The binder covered a patch on a bacterial BRCT domain-containing protein where a loop, carrying both hydrophobic and charged side chains, ran beside a helix near the C-terminus and the edge of a sheet. The binder was a nanobody (VHH), numbered here sequentially along its chain rather than by an antibody scheme. All structures and binding effects below were predicted by computation, not measured.

Target sequence: MNPELSSQGSSIKRIGNPAGKLLGEVIVFTGALNLTRNEAANLAADLGCSVDQNVTKKTTILVVGSQDSHKLAGNEKSSKHRKAEQLIASGQNIKIIYEHDFQELVSTL

Starting nanobody: QVQLVESGGGLVRPGGSLRLSCAASGSISSMNVMGWYRQAPGKQRELVARISRKGRTYYADSVKGRFTISRDNAKNAVYLQMNSLKPEDTAVYYCNAFEIRSLGYDYWGQGTQVTVSS

In silico complex, binder last:
Amino acid sequence: MNPELSSQGSSIKRIGNPAGKLLGEVIVFTGALNLTRNEAANLAADLGCSVDQNVTKKTTILVVGSQDSHKLAGNEKSSKHRKAEQLIASGQNIKIIYEHDFQELVSTL
Amino acid sequence: QVQLVESGGGLVRPGGSLRLSCAASGSISSMNVMGWYRQAPGKQRELVARISRKGRTYYADSVKGRFTISRDNAKNAVYLQMNSLKPEDTAVYYCNAFEIRSLGYDYWGQGTQVTVSS
């Protein structure tokens, strides 16, 4: 299967490298990252993650960049972050990490 | 902290079969991926097979169709069924587990020897 077959819209979506150590993980990014979204998505795909644009019932990892409450209409968390927390509360196994954690994974894998 | 212990290695003739087991001292349910690597004398360690929490698998081209990886979270174990063994499969086989919660930390077993020889 071509890893790029499921790309839609902004081209952030990826099918991960099946040889990657994060095989089976489904990752979503939110907030302001130091990496561009395409850079982050490519790095995650190389590690084996499928990359989605939105948090869904399939999501296993949410990477949170910096979030400025003044730019989030008074909210301290993005809508993706809040959705992930709702799904966690209903029993979904999602790990929420910050960009520096993600970059550490990239550097060690 | 999880410890991994491999078993099931040994000496077998070409064409034979072995089943490797990897027992974990703790729960493996949080392990994002588990797998098997091997290292022959004088060679670099290479990935043989991986399996995710939900059962997605990967196999190196050299073992596809001959080896099957499986995972039993209830028994905290990972298995490698090795069929149609060849002398080129001779190596020390290592069980590996990876957990994101430890920020990319791998857990490794001590290895089990597989020797395929006439």

Each round made one swap in the running best, initially the starting nanobody, and was judged against it. Residues belong to the binder unless marked as the target's.

## Round 1: Arg50Ser

Arg50, in CDR2, hydrogen-bonded to the backbone of target Ala19 and lay against target Lys21, despite their shared positive charge. When it came to Arg50Ser, predicted binding got worse. The variant had no reliable pose, so its contacts could not be read. Serine was probably too short to reach the loop backbone.

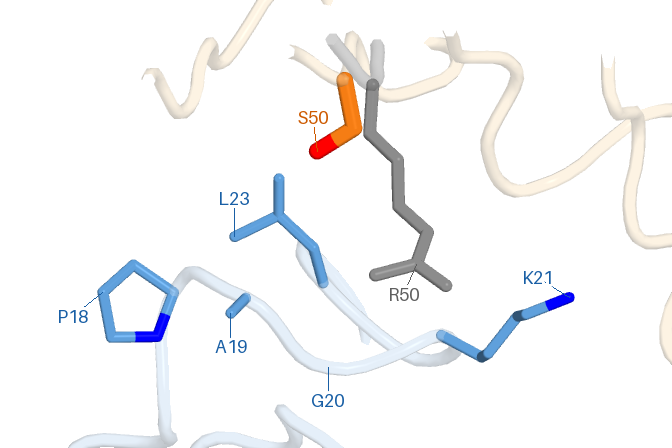
Arg50Ser beside target Ala19, Gly20 and Lys21, with the old side chain in gray, the new one in orange and target residues in blue. Dashes in these pictures mark polar contacts in a single prediction; some don't hold up in repeat predictions, and the text doesn't count them.

## Round 2: Phe98Asn

Phe98, in CDR3, rested on target Lys21, Leu22 and Leu109. If Phe98Asn were made, the model indicated, binding would probably be severely compromised. No trustworthy arrangement of the complex emerged. A small polar amide was presumably a poor partner for two leucines and the hydrocarbon stem of a lysine.

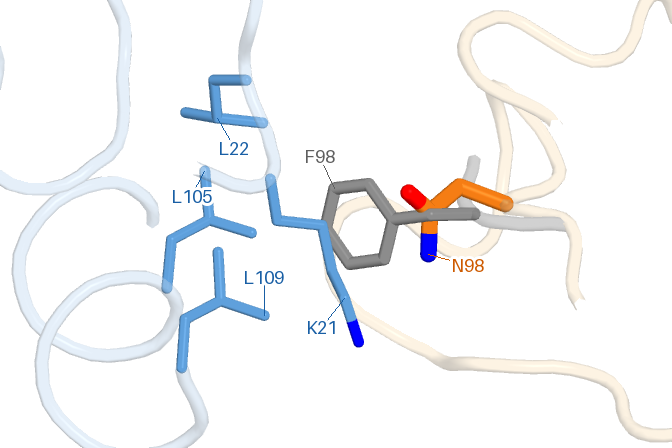
Phe98Asn, laid onto the earlier design's pose, with target Lys21, Leu22, Leu105 and Leu109.

## Round 3: Tyr58Val

Tyr58, in CDR2, covered target Pro18 and Ala19. The binder was altered by Tyr58Val, and its predicted grip loosened. The variant could not be placed with confidence. Aromatic rings stack well on proline, and valine likely lacked the reach and flat face to do the same.

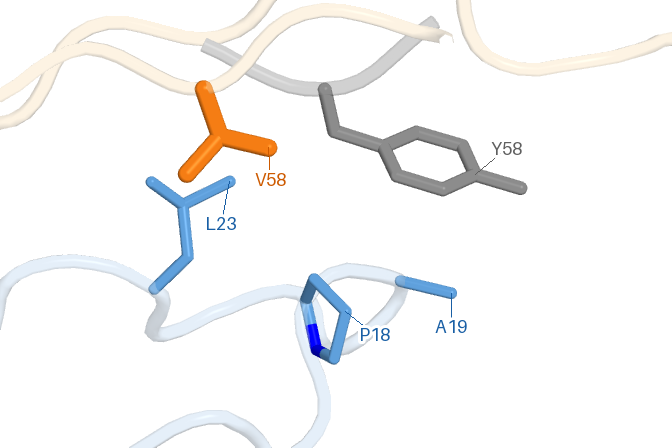
Tyr58Val with target Pro18, Ala19 and Leu23.

## Round 4: Phe98Pro

This swap put proline in place of the ring lying on target Lys21, Leu22 and Leu109. The computed outcome for Phe98Pro, against the running best, was a loss. Its position on the target was uncertain. Proline, though nonpolar, probably filled too little of the space, and it may also have strained the base of CDR3.

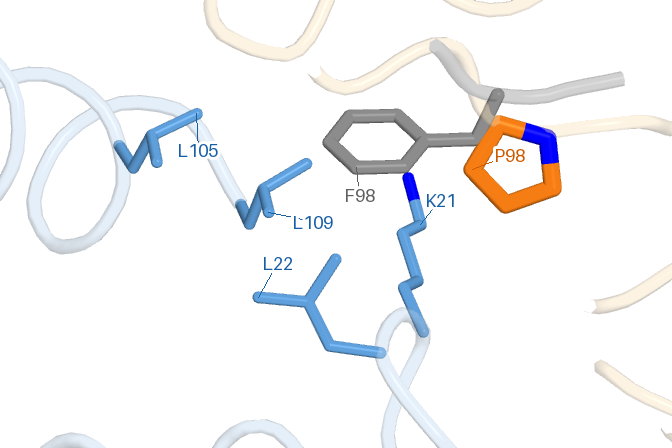
Phe98Pro with target Lys21, Leu22, Leu105 and Leu109.

## Round 5: Arg50Phe

Arg50, bonded to the backbone of target Ala19 and close to target Lys21, was exchanged for an uncharged ring. With Arg50Phe, modelled binding got worse, and no dependable pose was found. Phenylalanine offered bulk but no hydrogen-bond donor, which suggested that the bond mattered more than relief from the like charge.

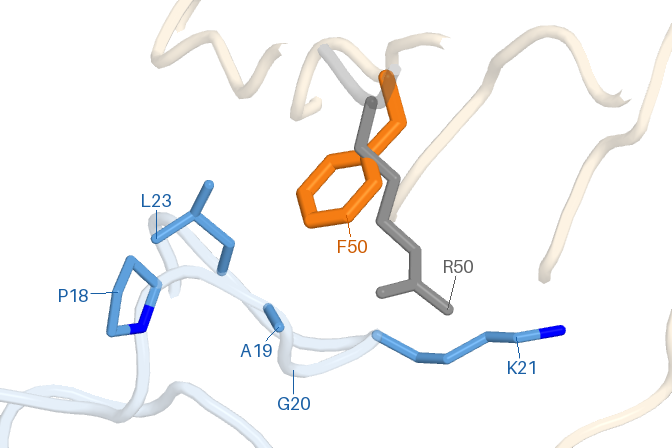
Arg50Phe with target Ala19, Gly20, Lys21 and Leu23.

## Round 6: Arg50Asp

Arg50Asp reversed the charge of the residue touching target Ala19 and Lys21. If it were made, binding would be expected to suffer. The prediction did not settle on a binding mode. Aspartate could in principle pair with a lysine, but it was short and could not donate a hydrogen bond to a backbone carbonyl, which probably counted for more.

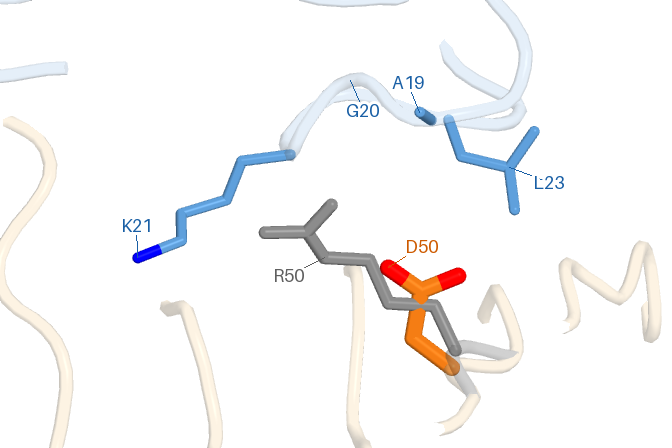
Arg50Asp, laid onto the earlier design's pose, with target Ala19, Gly20, Lys21 and Leu23.

## Round 7: Val33Tyr

Val33, in CDR1, sat against target Lys21. The binder was changed by Val33Tyr, and its computed hold on the target weakened. No credible pose was available to inspect. The large ring may simply not have fitted so close to the target loop.

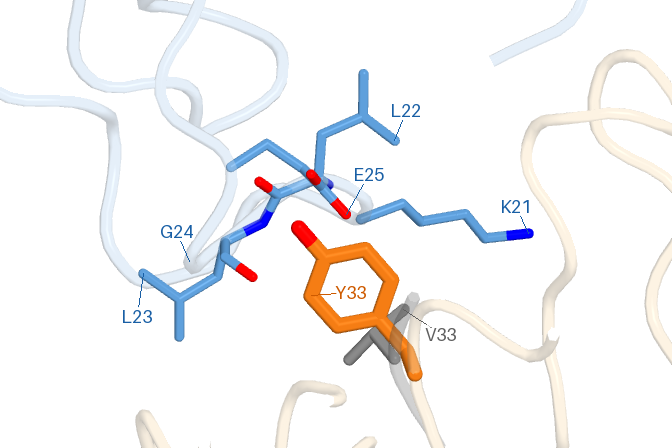
Val33Tyr with the target loop from Lys21 to Glu25.

## Round 8: Arg50Tyr

Arg50Tyr offered a ring with a hydroxyl where arginine had met the backbone of target Ala19 and the side of target Lys21. Relative to the running best, the predicted result was a loss, again with the docking left in doubt. Tyrosine can donate a hydrogen bond, but its rigid ring probably could not position the donor as flexible arginine had.

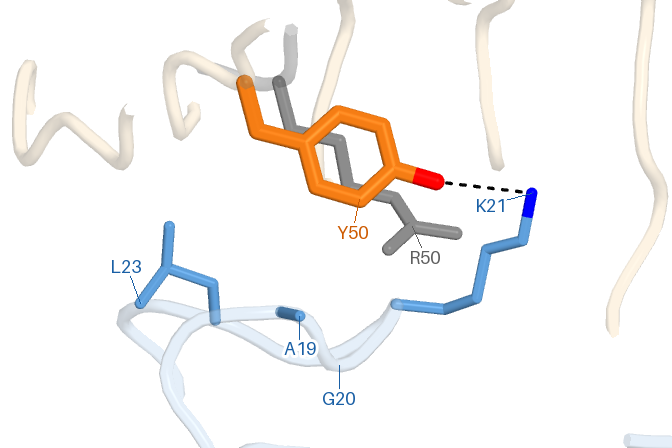
Arg50Tyr with target Ala19, Gly20, Lys21 and Leu23.

## Round 9: Arg56Ile

Arg56, in CDR2, leaned on target Leu23 without forming a salt bridge or hydrogen bond to the target. When it came to Arg56Ile, predicted binding got better, and the variant became the running best. Ile56 kept the contact with target Leu23, while Arg50 no longer brought its charge close to target Lys21. A branched hydrocarbon likely suited the leucine better than a charged, mobile side chain had.

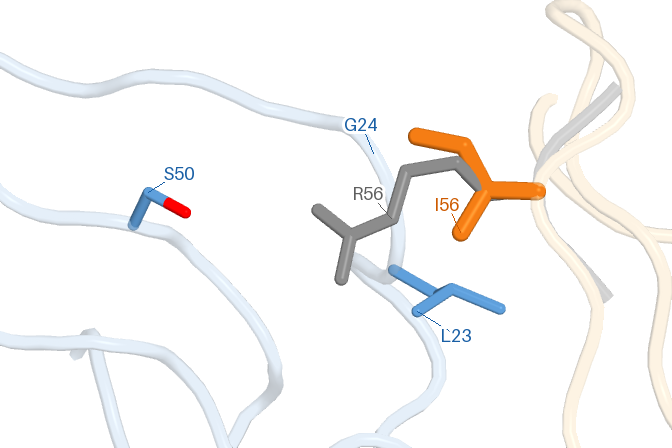
Arg56Ile with target Leu23, Gly24 and Ser50.

## Round 10: Tyr58Arg

Tyr58Arg put a long, charged side chain where the ring had covered target Pro18 and Ala19. If it were made, modelled binding would be badly compromised. The complex had no well-defined geometry. Arginine had ample length, so the likely problem was its charge and flexibility over a small nonpolar patch.

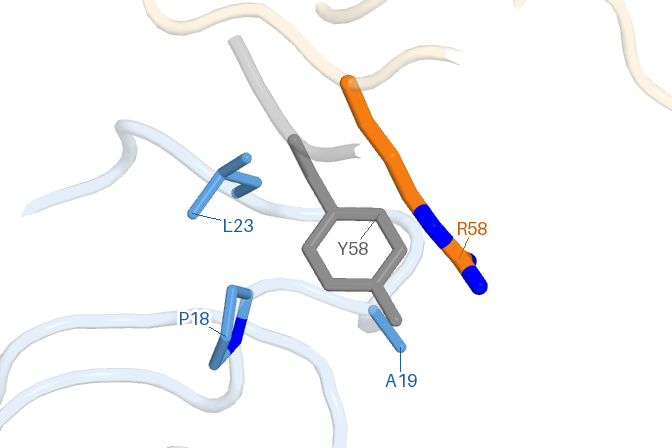
Tyr58Arg with target Pro18, Ala19 and Leu23.

## Round 11: Arg53Asn

Arg53, in CDR2, formed a salt bridge with target Glu25. The binder was altered by Arg53Asn, and its predicted grip stayed about as it was, so the running best kept arginine. Asn53 made no lasting contact with the target, but neighboring Lys54 gained a hydrogen bond to the backbone of target Gly24. That bond may have compensated, or the salt bridge may have been worth little.

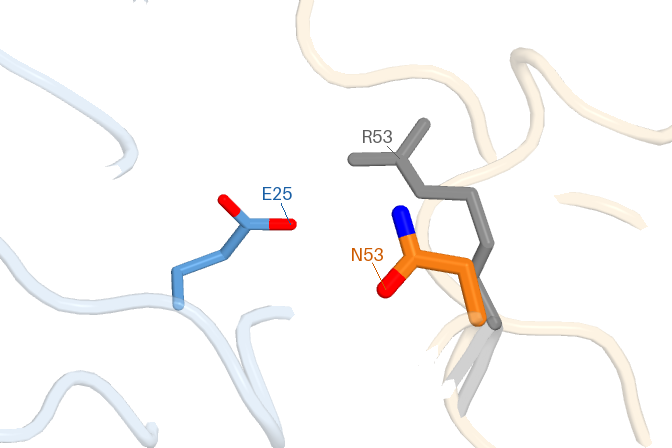
Arg53Asn with target Glu25.

## Round 12: Gly104Thr

Gly104, in CDR3, only grazed target Leu105. Measured against the running best, Gly104Thr was a predicted loss. Thr104 found no consistent partner, Ile100 came off target Lys95, and the charge of Arg50 moved back near target Lys21. Glycine may have allowed a CDR3 shape that branched threonine could not adopt.

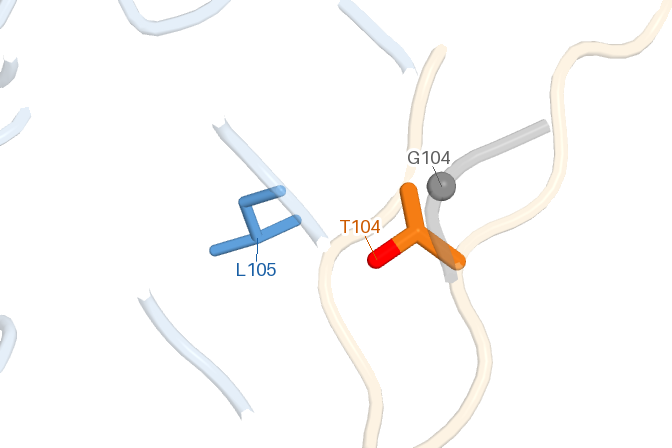
Gly104Thr with target Leu105.

## Round 13: Tyr58Ser

Tyr58Ser kept a hydroxyl but removed the ring that lay over target Pro18 and Ala19. Here computed binding got much worse, and the binder's placement was unresolved. Serine probably left the patch uncovered, which pointed to the ring as the useful part of tyrosine.

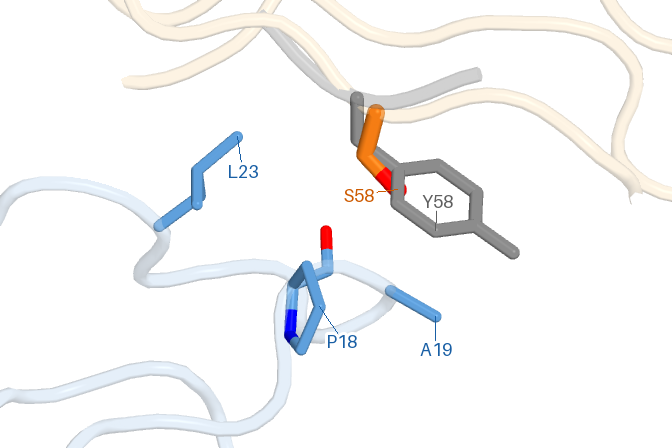
Tyr58Ser with target Pro18, Ala19 and Leu23.

## Round 14: Val33Ser

Val33Ser replaced the nonpolar side chain against target Lys21 with a smaller, polar one. If it were made, binding would be expected to improve greatly, and this variant became the running best, with Ile56 retained. Ser33 hydrogen-bonded to the backbone of target Lys21. Asn32 also gained contact with target Leu22, and Phe98 with target Leu105. A small residue able to bond to the backbone apparently let the binder seat more closely.

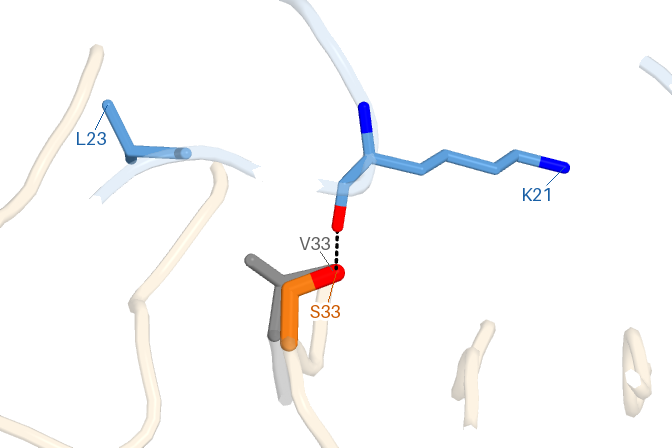
Val33Ser with target Lys21 and Leu23.

## Round 15: Arg50Phe with Ser33 and Ile56 in place

By now Arg50 hydrogen-bonded to the backbones of target Ala19 and Gly20 and lay along target Gly20, Lys21 and Leu23. The binder was again altered by Arg50Phe, and its predicted grip loosened sharply. No convincing pose remained. The ring could replace neither hydrogen bond, and the drop may have been larger than in round 5 because arginine was now doing more.

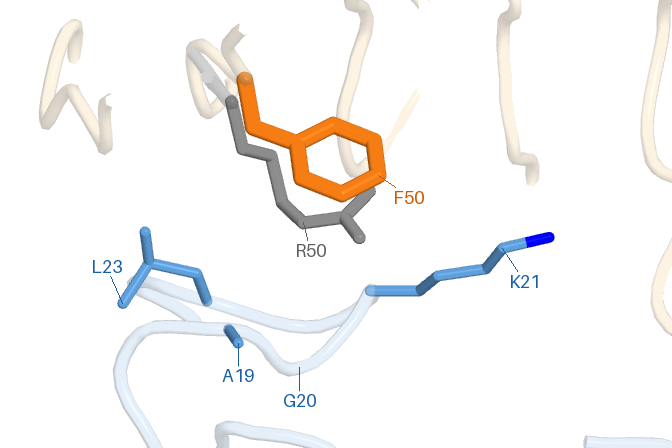
Arg50Phe with target Ala19, Gly20, Lys21 and Leu23.

## Round 16: Ser33Ala

Ser33Ala removed just the hydroxyl bonded to the backbone of target Lys21. The modelled outcome, compared with the running best, was a large loss. Ala33 scarcely reached that lysine. Asn32 lost target Leu22, Arg50 lost target Leu23 and Phe98 lost target Leu105, although Ile100 picked up target Ile61. Since alanine is also small, serine's advantage most likely came from its hydrogen bond.

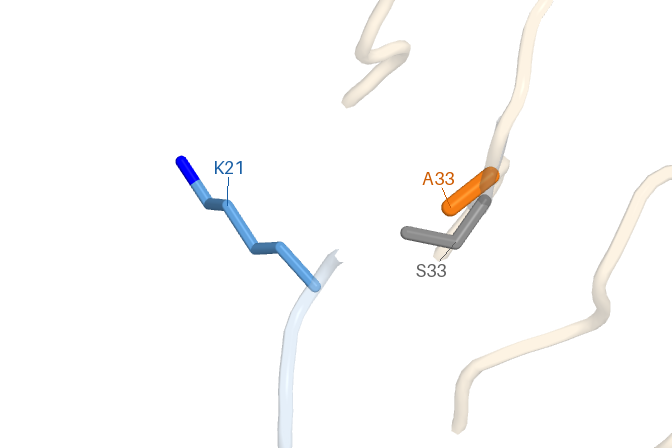
Ser33Ala with target Lys21.

## Round 17: Phe98Met

Phe98 now touched target Lys21, Leu22, Leu105 and Leu109. When it came to Phe98Met, predicted binding got worse. Met98 held on to all of these except target Leu105, and Asn32 slipped off target Leu22. Methionine had suitable hydrophobic chemistry, but its slim chain seemed to fill the site less fully than a ring.

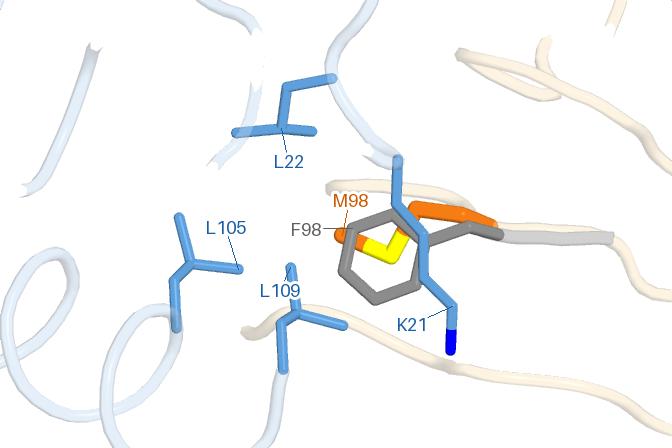
Phe98Met with target Lys21, Leu22, Leu105 and Leu109.

## Round 18: Tyr58Ile

Tyr58Ile set a branched hydrocarbon in place of the ring on target Pro18 and Ala19. If it were made, computed binding would be heavily compromised. Ile58 touched target Pro18 and Leu23 but no longer Ala19. Arg50 lost both backbone hydrogen bonds and its packing on target Gly20, and its charge came near target Lys21 again. This suggested that the tyrosine both covered the loop and helped hold Arg50 in position.

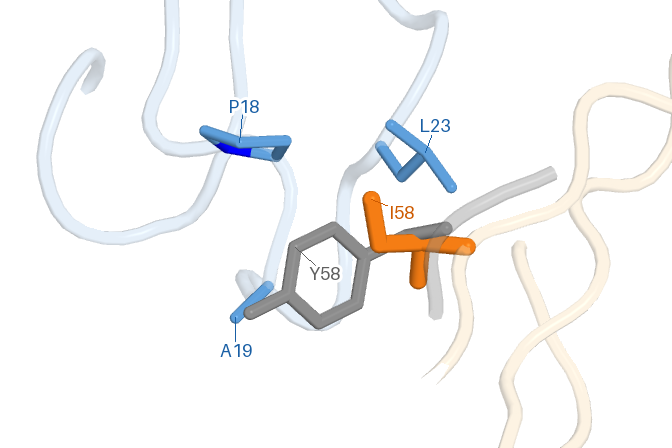
Tyr58Ile with target Pro18, Ala19 and Leu23.

## Round 19: Glu99Ser

Glu99, in CDR3, had no persistent contact with the target. The binder was altered by Glu99Ser, and its predicted grip tightened, making this the running best. Ser99 also stayed clear of the target, but its neighbors shifted. Phe98 traded target Leu109 for Thr108, Ile100 gained target Ile61, Leu103 left target Glu104, and Arg101 approached the like charge of target Lys95. These mixed changes did not clearly explain the gain, which may have come from a resettling of CDR3.

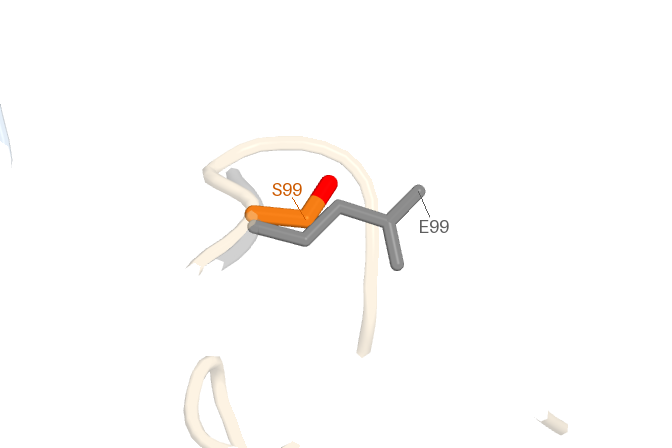
Glu99Ser, with no target residue close enough to be drawn.

## The overall best

The best design carried Val33Ser, Arg56Ile and Glu99Ser. It was predicted to bind far better than the starting nanobody, and its interface was modelled with confidence.

Final nanobody: QVQLVESGGGLVRPGGSLRLSCAASGSISSMNSMGWYRQAPGKQRELVARISRKGITYYADSVKGRFTISRDNAKNAVYLQMNSLKPEDTAVYYCNAFSIRSLGYDYWGQGTQVTVSS

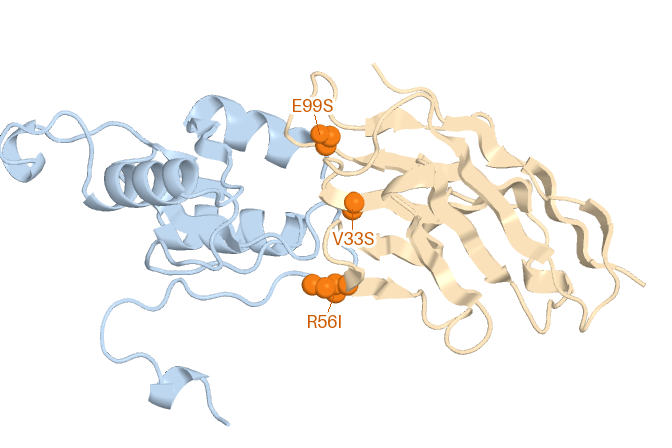
The whole final complex, with the target in pale blue, the binder in pale orange and the side chains that differ from the start as orange spheres.

## What the target wanted

The predictions favored a binder that hydrogen-bonded to the backbone of the target's Ala19 to Lys21 stretch and covered the nonpolar surface around it. Position 33 needed a small hydrogen-bonding side chain, serine. Position 50 needed the reach and donors of arginine, even with a target lysine nearby. Aromatic rings were preferred at 58, where tyrosine lay over target Pro18 and Ala19, and at 98, where phenylalanine met target Lys21, Leu22, Leu105 and Thr108. Isoleucine suited position 56, against target Leu23.

In CDR3, the predictions preferred serine to glutamate at 99 and glycine to threonine at 104, probably for reasons of loop shape. The salt bridge from Arg53 to target Glu25 appeared dispensable. Other contacts in the final model went untested, including Asn32 with target Glu25, Ile100 with target Ile61 and Lys95, Tyr105 along the target helix, and the salt bridge from Asp106 to target Lys21.

The swaps to avoid, on these predictions, were those that added a bulky ring or removed the hydroxyl at 33, put a short or aromatic residue at 50, or gave up the ring at 58 or 98, even for another hydrophobic side chain.